Editing a Nanobody Against a DUF4442 Protein

The starting design was a nanobody that sat against the strands and adjoining loops of a DUF4442 domain-containing protein from Mycobacteriales, using its framework, CDR2 and CDR3. The structures and binding outcomes described here were all computed, with no experimental measurement behind them.

Target sequence: MSFFGKAYEPFVPFGGSDPDFAKLREVANGLAPHTEHNDIRIIDLDAERAVAQIPDVTHLHNHVGTVHAAALYLGAEFCAAAAFVGTAAAHLERVEWMVVRDCRAVYTRPATGTITATAAVDLRAVRELAARGEPGRLDVDAKAVLRDPGGAVVGKVYFDYVCQIS

Starting nanobody sequence: EVQLVESGGGLVQPGGSLRLSCVGSGRTLNDLAVGWYRQAPGQEPEFLARIYTDGKTRYADSVKGRFTISRDLAKSTVYLQMDYLKPEDTAVYYCNAFDVKRVDDAWGQGTQVTVSS

Residues are numbered sequentially along each chain, without an antibody numbering scheme. In the binder's framework, Tyr37 hydrogen-bonded to target Asp44 and Arg49, and Glu44 paired with target Arg41. From CDR2, Arg50, Tyr52 and Arg58 converged on target Asp46, while CDR3 lay across target Thr118, Ala120, Lys143 and Arg147. Each mutant was made from, and compared with, the best design so far, called the baseline.

Introducing Phe98→Trp into the binder's CDR3 increased its predicted affinity. Phenylalanine had rested on target Arg49 and Thr118. Tryptophan kept those contacts and also reached Glu48 and Ala120, so its broader ring probably covered more of this surface. The mutant became the baseline.

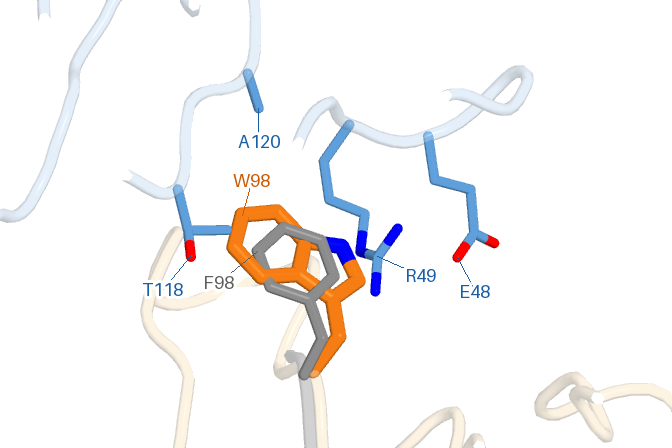
Phe98→Trp beside target Glu48, Arg49, Thr118 and Ala120, with the old side chain gray, the new one orange and target residues blue. Throughout, dashed lines are the polar contacts of just the one model drawn; a bond that most other predictions lack is treated as absent in the text.

Between the baseline and the CDR3 mutant Arg102→Asp, the predicted better binder was the baseline, by far. Arg102 had hydrogen-bonded to target Lys143 through the backbone, and the mutant could not be placed reliably on the target. A backbone bond need not depend on the side chain, so that contact did not explain the loss.

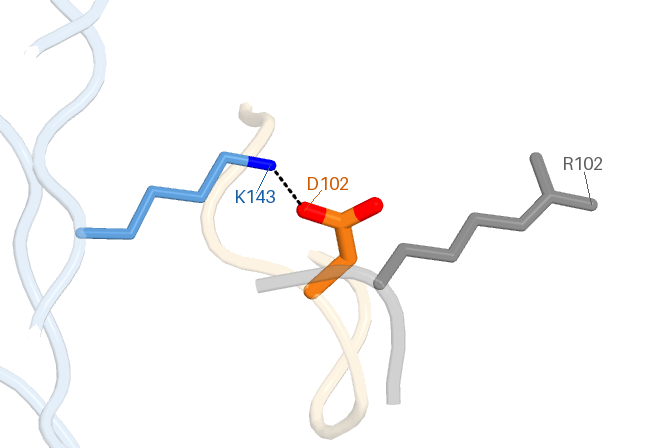
Arg102→Asp near target Lys143.

For Arg58→Leu + Asp104→Ala + Asp105→Trp, the prediction was greatly reduced binding, with no dependable docked structure. Binder Arg58 had formed salt bridges with target Asp44 and Asp46. Both binder aspartates had paired with target Arg147, and Asp105 had also hydrogen-bonded to Thr118. Nonpolar replacements could not supply these charge pairs, although no single edit could be blamed.

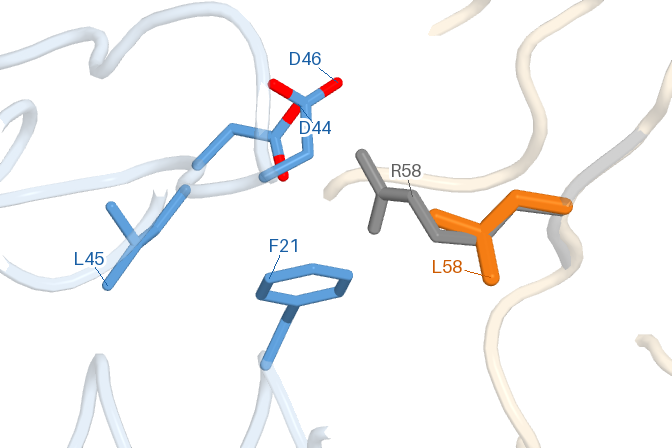
Arg58→Leu laid onto the baseline pose, with target Phe21, Asp44, Leu45 and Asp46.

Making the CDR3 edits Val100→Lys + Arg102→Asp + Asp104→Glu decreased predicted affinity. Lys100 packed against target Glu48, which valine had only grazed, but Asp102 lost the backbone bond to target Lys143. The longer Glu104 paired with target Lys156 instead of Arg147. The new contacts apparently did not repay the lost ones.

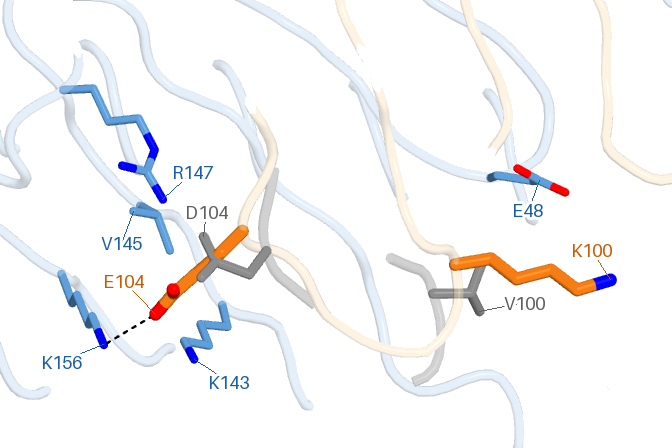
Asp104→Glu and Val100→Lys among target Glu48, Lys143, Val145, Arg147 and Lys156.

Set against Arg58→Tyr + Asp104→Ser + Asp105→Tyr, the baseline was expected to bind much better. The mutant found no convincing position on the target. Its new side chains could form hydrogen bonds but carried no charge, which suggested that polarity alone could not replace the salt bridges to target Asp44, Asp46 and Arg147. The bulk of the tyrosines may also have mattered.

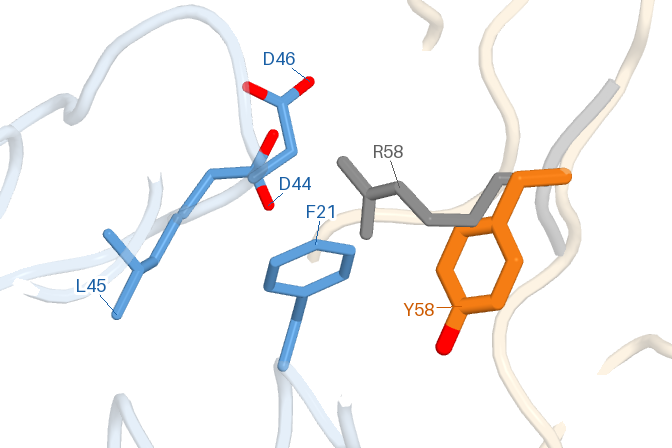
Arg58→Tyr laid onto the baseline pose, with target Phe21, Asp44, Leu45 and Asp46.

With Asp105→Gly alone, the predicted result was weaker binding. Glycine kept the backbone hydrogen bond to target Arg147 but gave up the salt bridge to it and the contacts with Thr118. Elsewhere, binder Trp107 gained a contact with target Ile43, and binder Val103 left target Lys143. The aspartate side chain thus seemed useful in its own right.

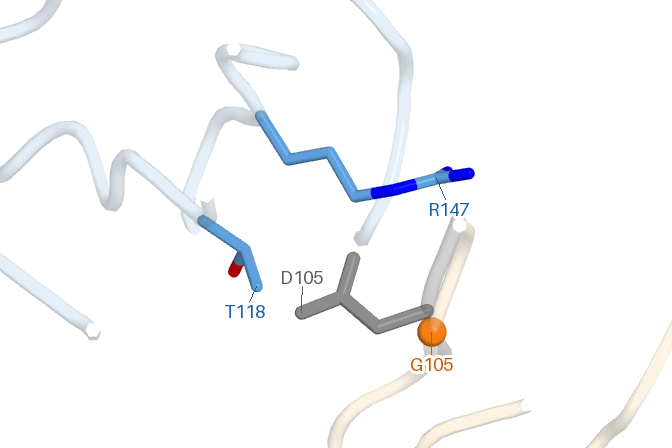
Asp105→Gly beside target Thr118 and Arg147.

Placing Val103→Lys in CDR3 raised the modelled affinity. Valine had packed against target Lys143, whereas lysine merely brushed Leu123. Binder Arg50 gained packing against target Arg49, while binder Asn96 lost a hydrogen bond to it. These shifts offered no clear reason for the gain. The mutant, carrying Trp98 and Lys103, became the baseline.

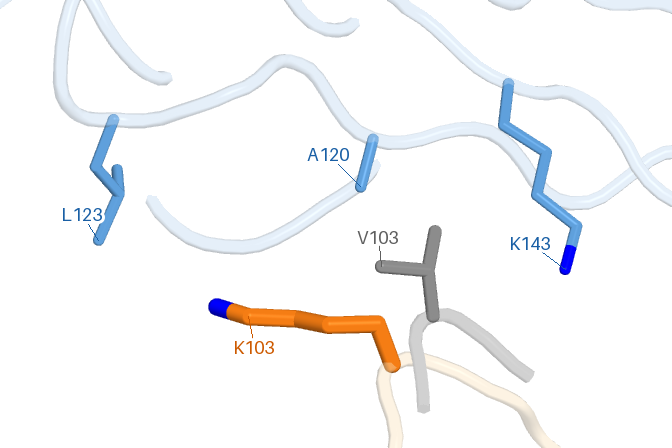
Val103→Lys near target Ala120, Leu123 and Lys143.

Of the baseline and the Asp104→Glu mutant, neither was predicted to bind appreciably better. In this background, neither side chain made a lasting contact with the target, so lengthening the acid probably had little to disturb. Asp104 was kept.

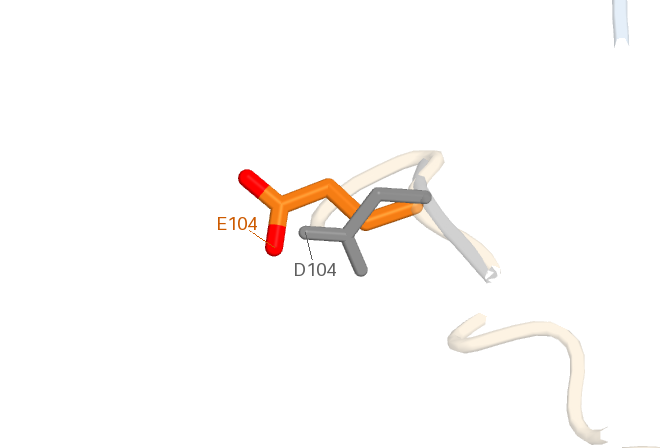
Asp104→Glu, with no target residue close enough to be drawn.

The computed verdict on Tyr52→Arg + Arg58→Trp + Trp98→Gln was much weaker binding, and no trustworthy pose emerged. Binder Tyr52 had hydrogen-bonded to target Asp46 and packed against both it and Glu48. The edits removed that ring, the salt bridges of Arg58 and the broad face of Trp98 together, so their separate costs could not be read.

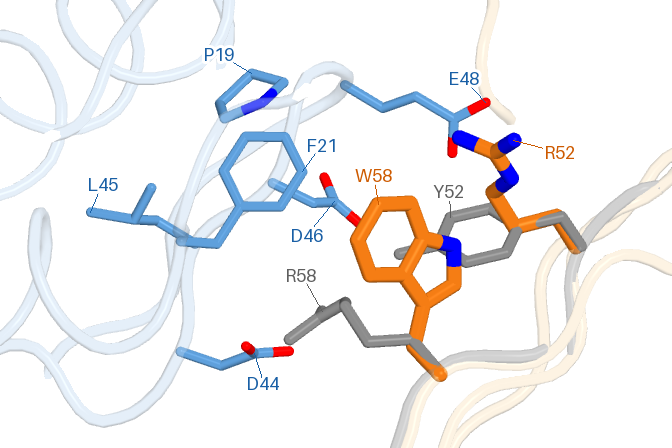
Arg58→Trp and Tyr52→Arg laid onto the baseline pose, with target Pro19, Phe21, Asp44, Leu45, Asp46 and Glu48.

Introducing Arg102→Asp into the Lys103-bearing baseline sharply lowered predicted affinity and left the binder's placement uncertain. Here Arg102 had no persistent target contact to lose. An effect on the loop's shape or charge balance was possible, but the contacts gave no answer.

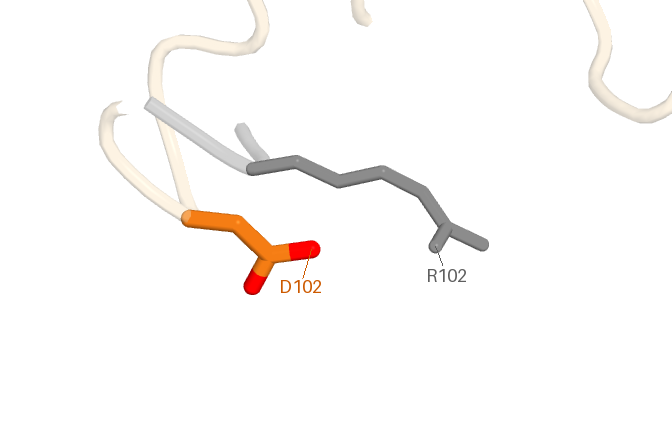
Arg102→Asp, with no target residue near enough to be shown.

Compared with the single mutant Trp98→Gln, the baseline was by far the better predicted binder. Tryptophan had spanned target Glu48, Arg49, Thr118 and Ala120, and with glutamine no reliable complex was obtained. A flexible, polar side chain was probably a poor substitute for an aromatic ring on this patch.

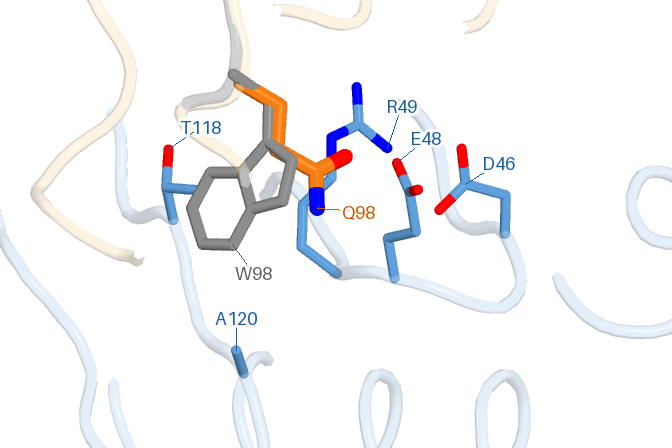
Trp98→Gln laid onto the baseline pose, with target Asp46, Glu48, Arg49, Thr118 and Ala120.

For Ala33→Ser + Arg102→Asp + Asp104→Glu, the prediction was essentially unchanged binding. In CDR1, Ser33 hydrogen-bonded to target Glu48, which alanine had scarcely reached. Asp102 made a backbone bond to target Lys143, and Glu104 formed salt bridges with Lys143 and Lys156, while binder Arg50 lost its bridge to target Asp46. Aspartate at 102 was therefore tolerable in this company, perhaps because the new bonds offset its cost. The baseline stayed.

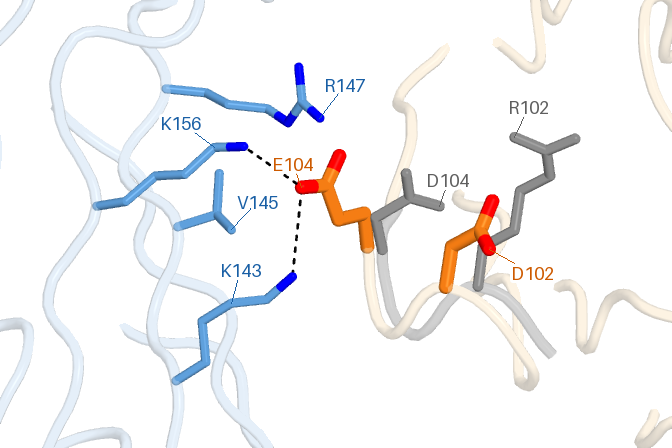
Asp104→Glu and Arg102→Asp near target Lys143, Val145, Arg147 and Lys156.

The edit Ala33→Gln greatly decreased the expected affinity. Where alanine had lightly touched target Glu48, glutamine hydrogen-bonded to Asp46, and binder Tyr52 lost its hydrogen bond and packing there. Binder Arg50 moved its packing from target Arg49 to Asp46 and gained a salt bridge to Asp44, while binder Lys103 gained one to target Glu48. The longer side chain seemed to displace Tyr52 at a cost these additions could not cover.

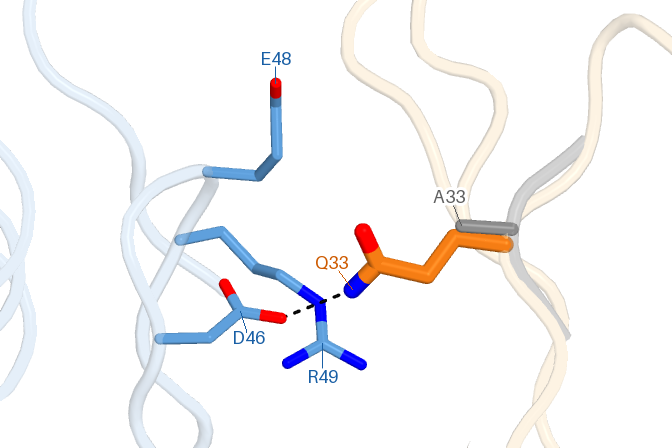
Ala33→Gln beside target Asp46, Glu48 and Arg49.

Between the CDR2 mutant Arg50→Tyr and the baseline, the prediction strongly favored the baseline, and the mutant had no well-defined pose. Arg50 had paired with target Asp46 and packed against Arg49 despite their like charges. That salt bridge had already been lost once without net harm, so the rigid ring may simply have fitted badly, or this acidic region may have needed a positive charge nearby.

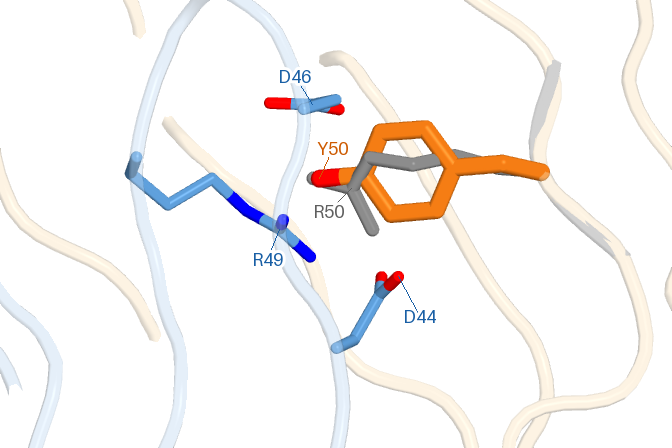
Arg50→Tyr laid onto the baseline pose, with target Asp44, Asp46 and Arg49.

With Ala33→Ser + Trp98→Phe + Lys101→Arg, the computed outcome was enhanced binding. Ser33 again hydrogen-bonded to target Glu48. Phe98 kept Glu48, Arg49 and Thr118 but released Ala120, which binder Lys103 now covered. Position 101, in CDR3, made no sustained contact as either residue. Binder Val100 settled against target Glu48 and binder Arg102 regained its backbone bond to Lys143, although Arg50 lost its bridge to Asp46. No edit could be credited alone, and all were carried into the new baseline.

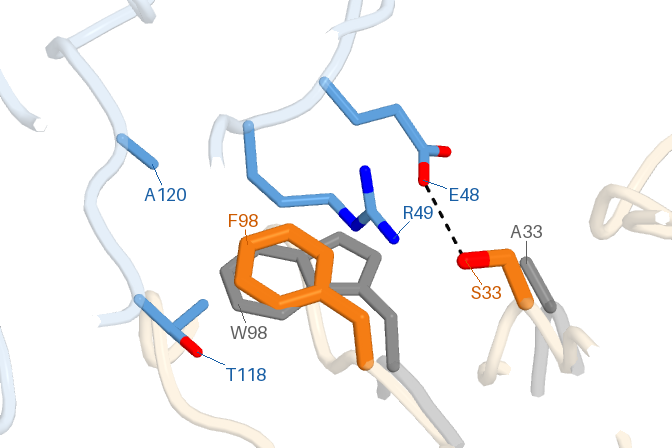
Trp98→Phe and Ala33→Ser near target Glu48, Arg49, Thr118 and Ala120.

Introducing Tyr52→Arg on its own caused a large drop in predicted affinity. Arginine still packed against target Glu48 but lost tyrosine's hydrogen bond and packing with Asp46, and it formed no salt bridge with either acid. Binder Phe98, Lys103 and Asp104 also lost packing against target Glu48, Asp122 and Val145, respectively. The ring's fit apparently mattered more than a complementary charge, and Tyr52 was retained.

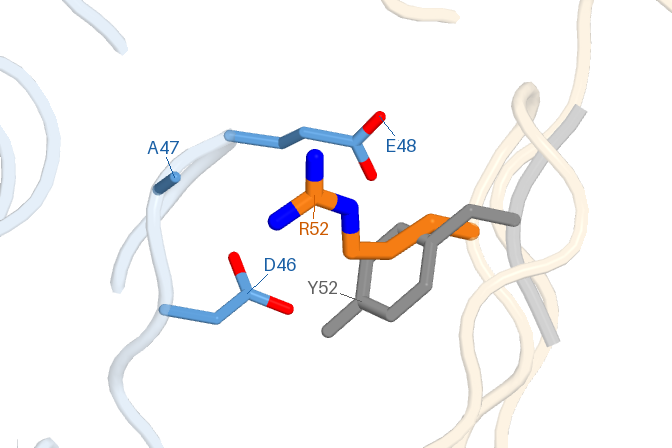
Tyr52→Arg beside target Asp46, Ala47 and Glu48.

The best design overall differed from the start by Ala33→Ser + Lys101→Arg + Val103→Lys, with position 98 back at phenylalanine. It was predicted to bind far better than the starting design, and its interface was modelled with confidence.

Final nanobody sequence: EVQLVESGGGLVQPGGSLRLSCVGSGRTLNDLSVGWYRQAPGQEPEFLARIYTDGKTRYADSVKGRFTISRDLAKSTVYLQMDYLKPEDTAVYYCNAFDVRRKDDAWGQGTQVTVSS

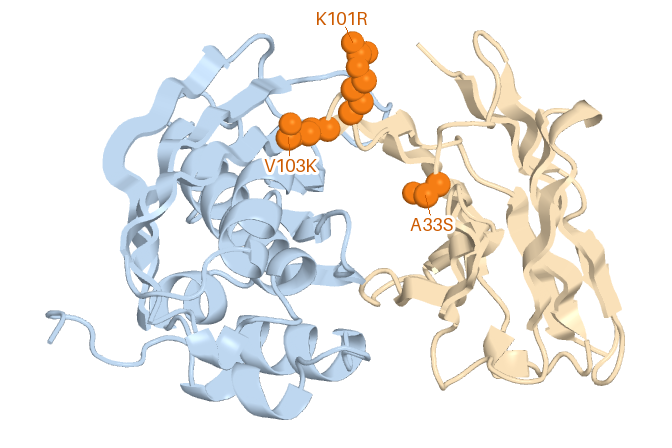
The whole final complex, with the target pale blue, the binder pale orange and the side chains that differ from the start shown as orange spheres.

Against the target's acidic Asp44, Asp46 and Glu48, the predictions favored a binder with tyrosine at 52, arginine at 50 and a small residue at 33, where serine could bond to Glu48. They also supported keeping Arg58 for its salt bridges, though it was never changed alone. The patch around target Arg49 and Thr118 suited an aromatic ring at binder position 98, either phenylalanine or tryptophan, and target Thr118 and Arg147 suited aspartate at 105. Lysine was preferred to valine at 103, arginine was the safer choice at 102, and either acid served at 104. The framework contacts of Tyr37, Glu44, Pro45, Phe47 and Trp107 were present in the final design but untested. The predictions argued against glutamine at 33 or 98, tyrosine at 50, arginine at 52, glycine at 105, an unaccompanied aspartate at 102, and stripping the charges from 58, 104 and 105 together.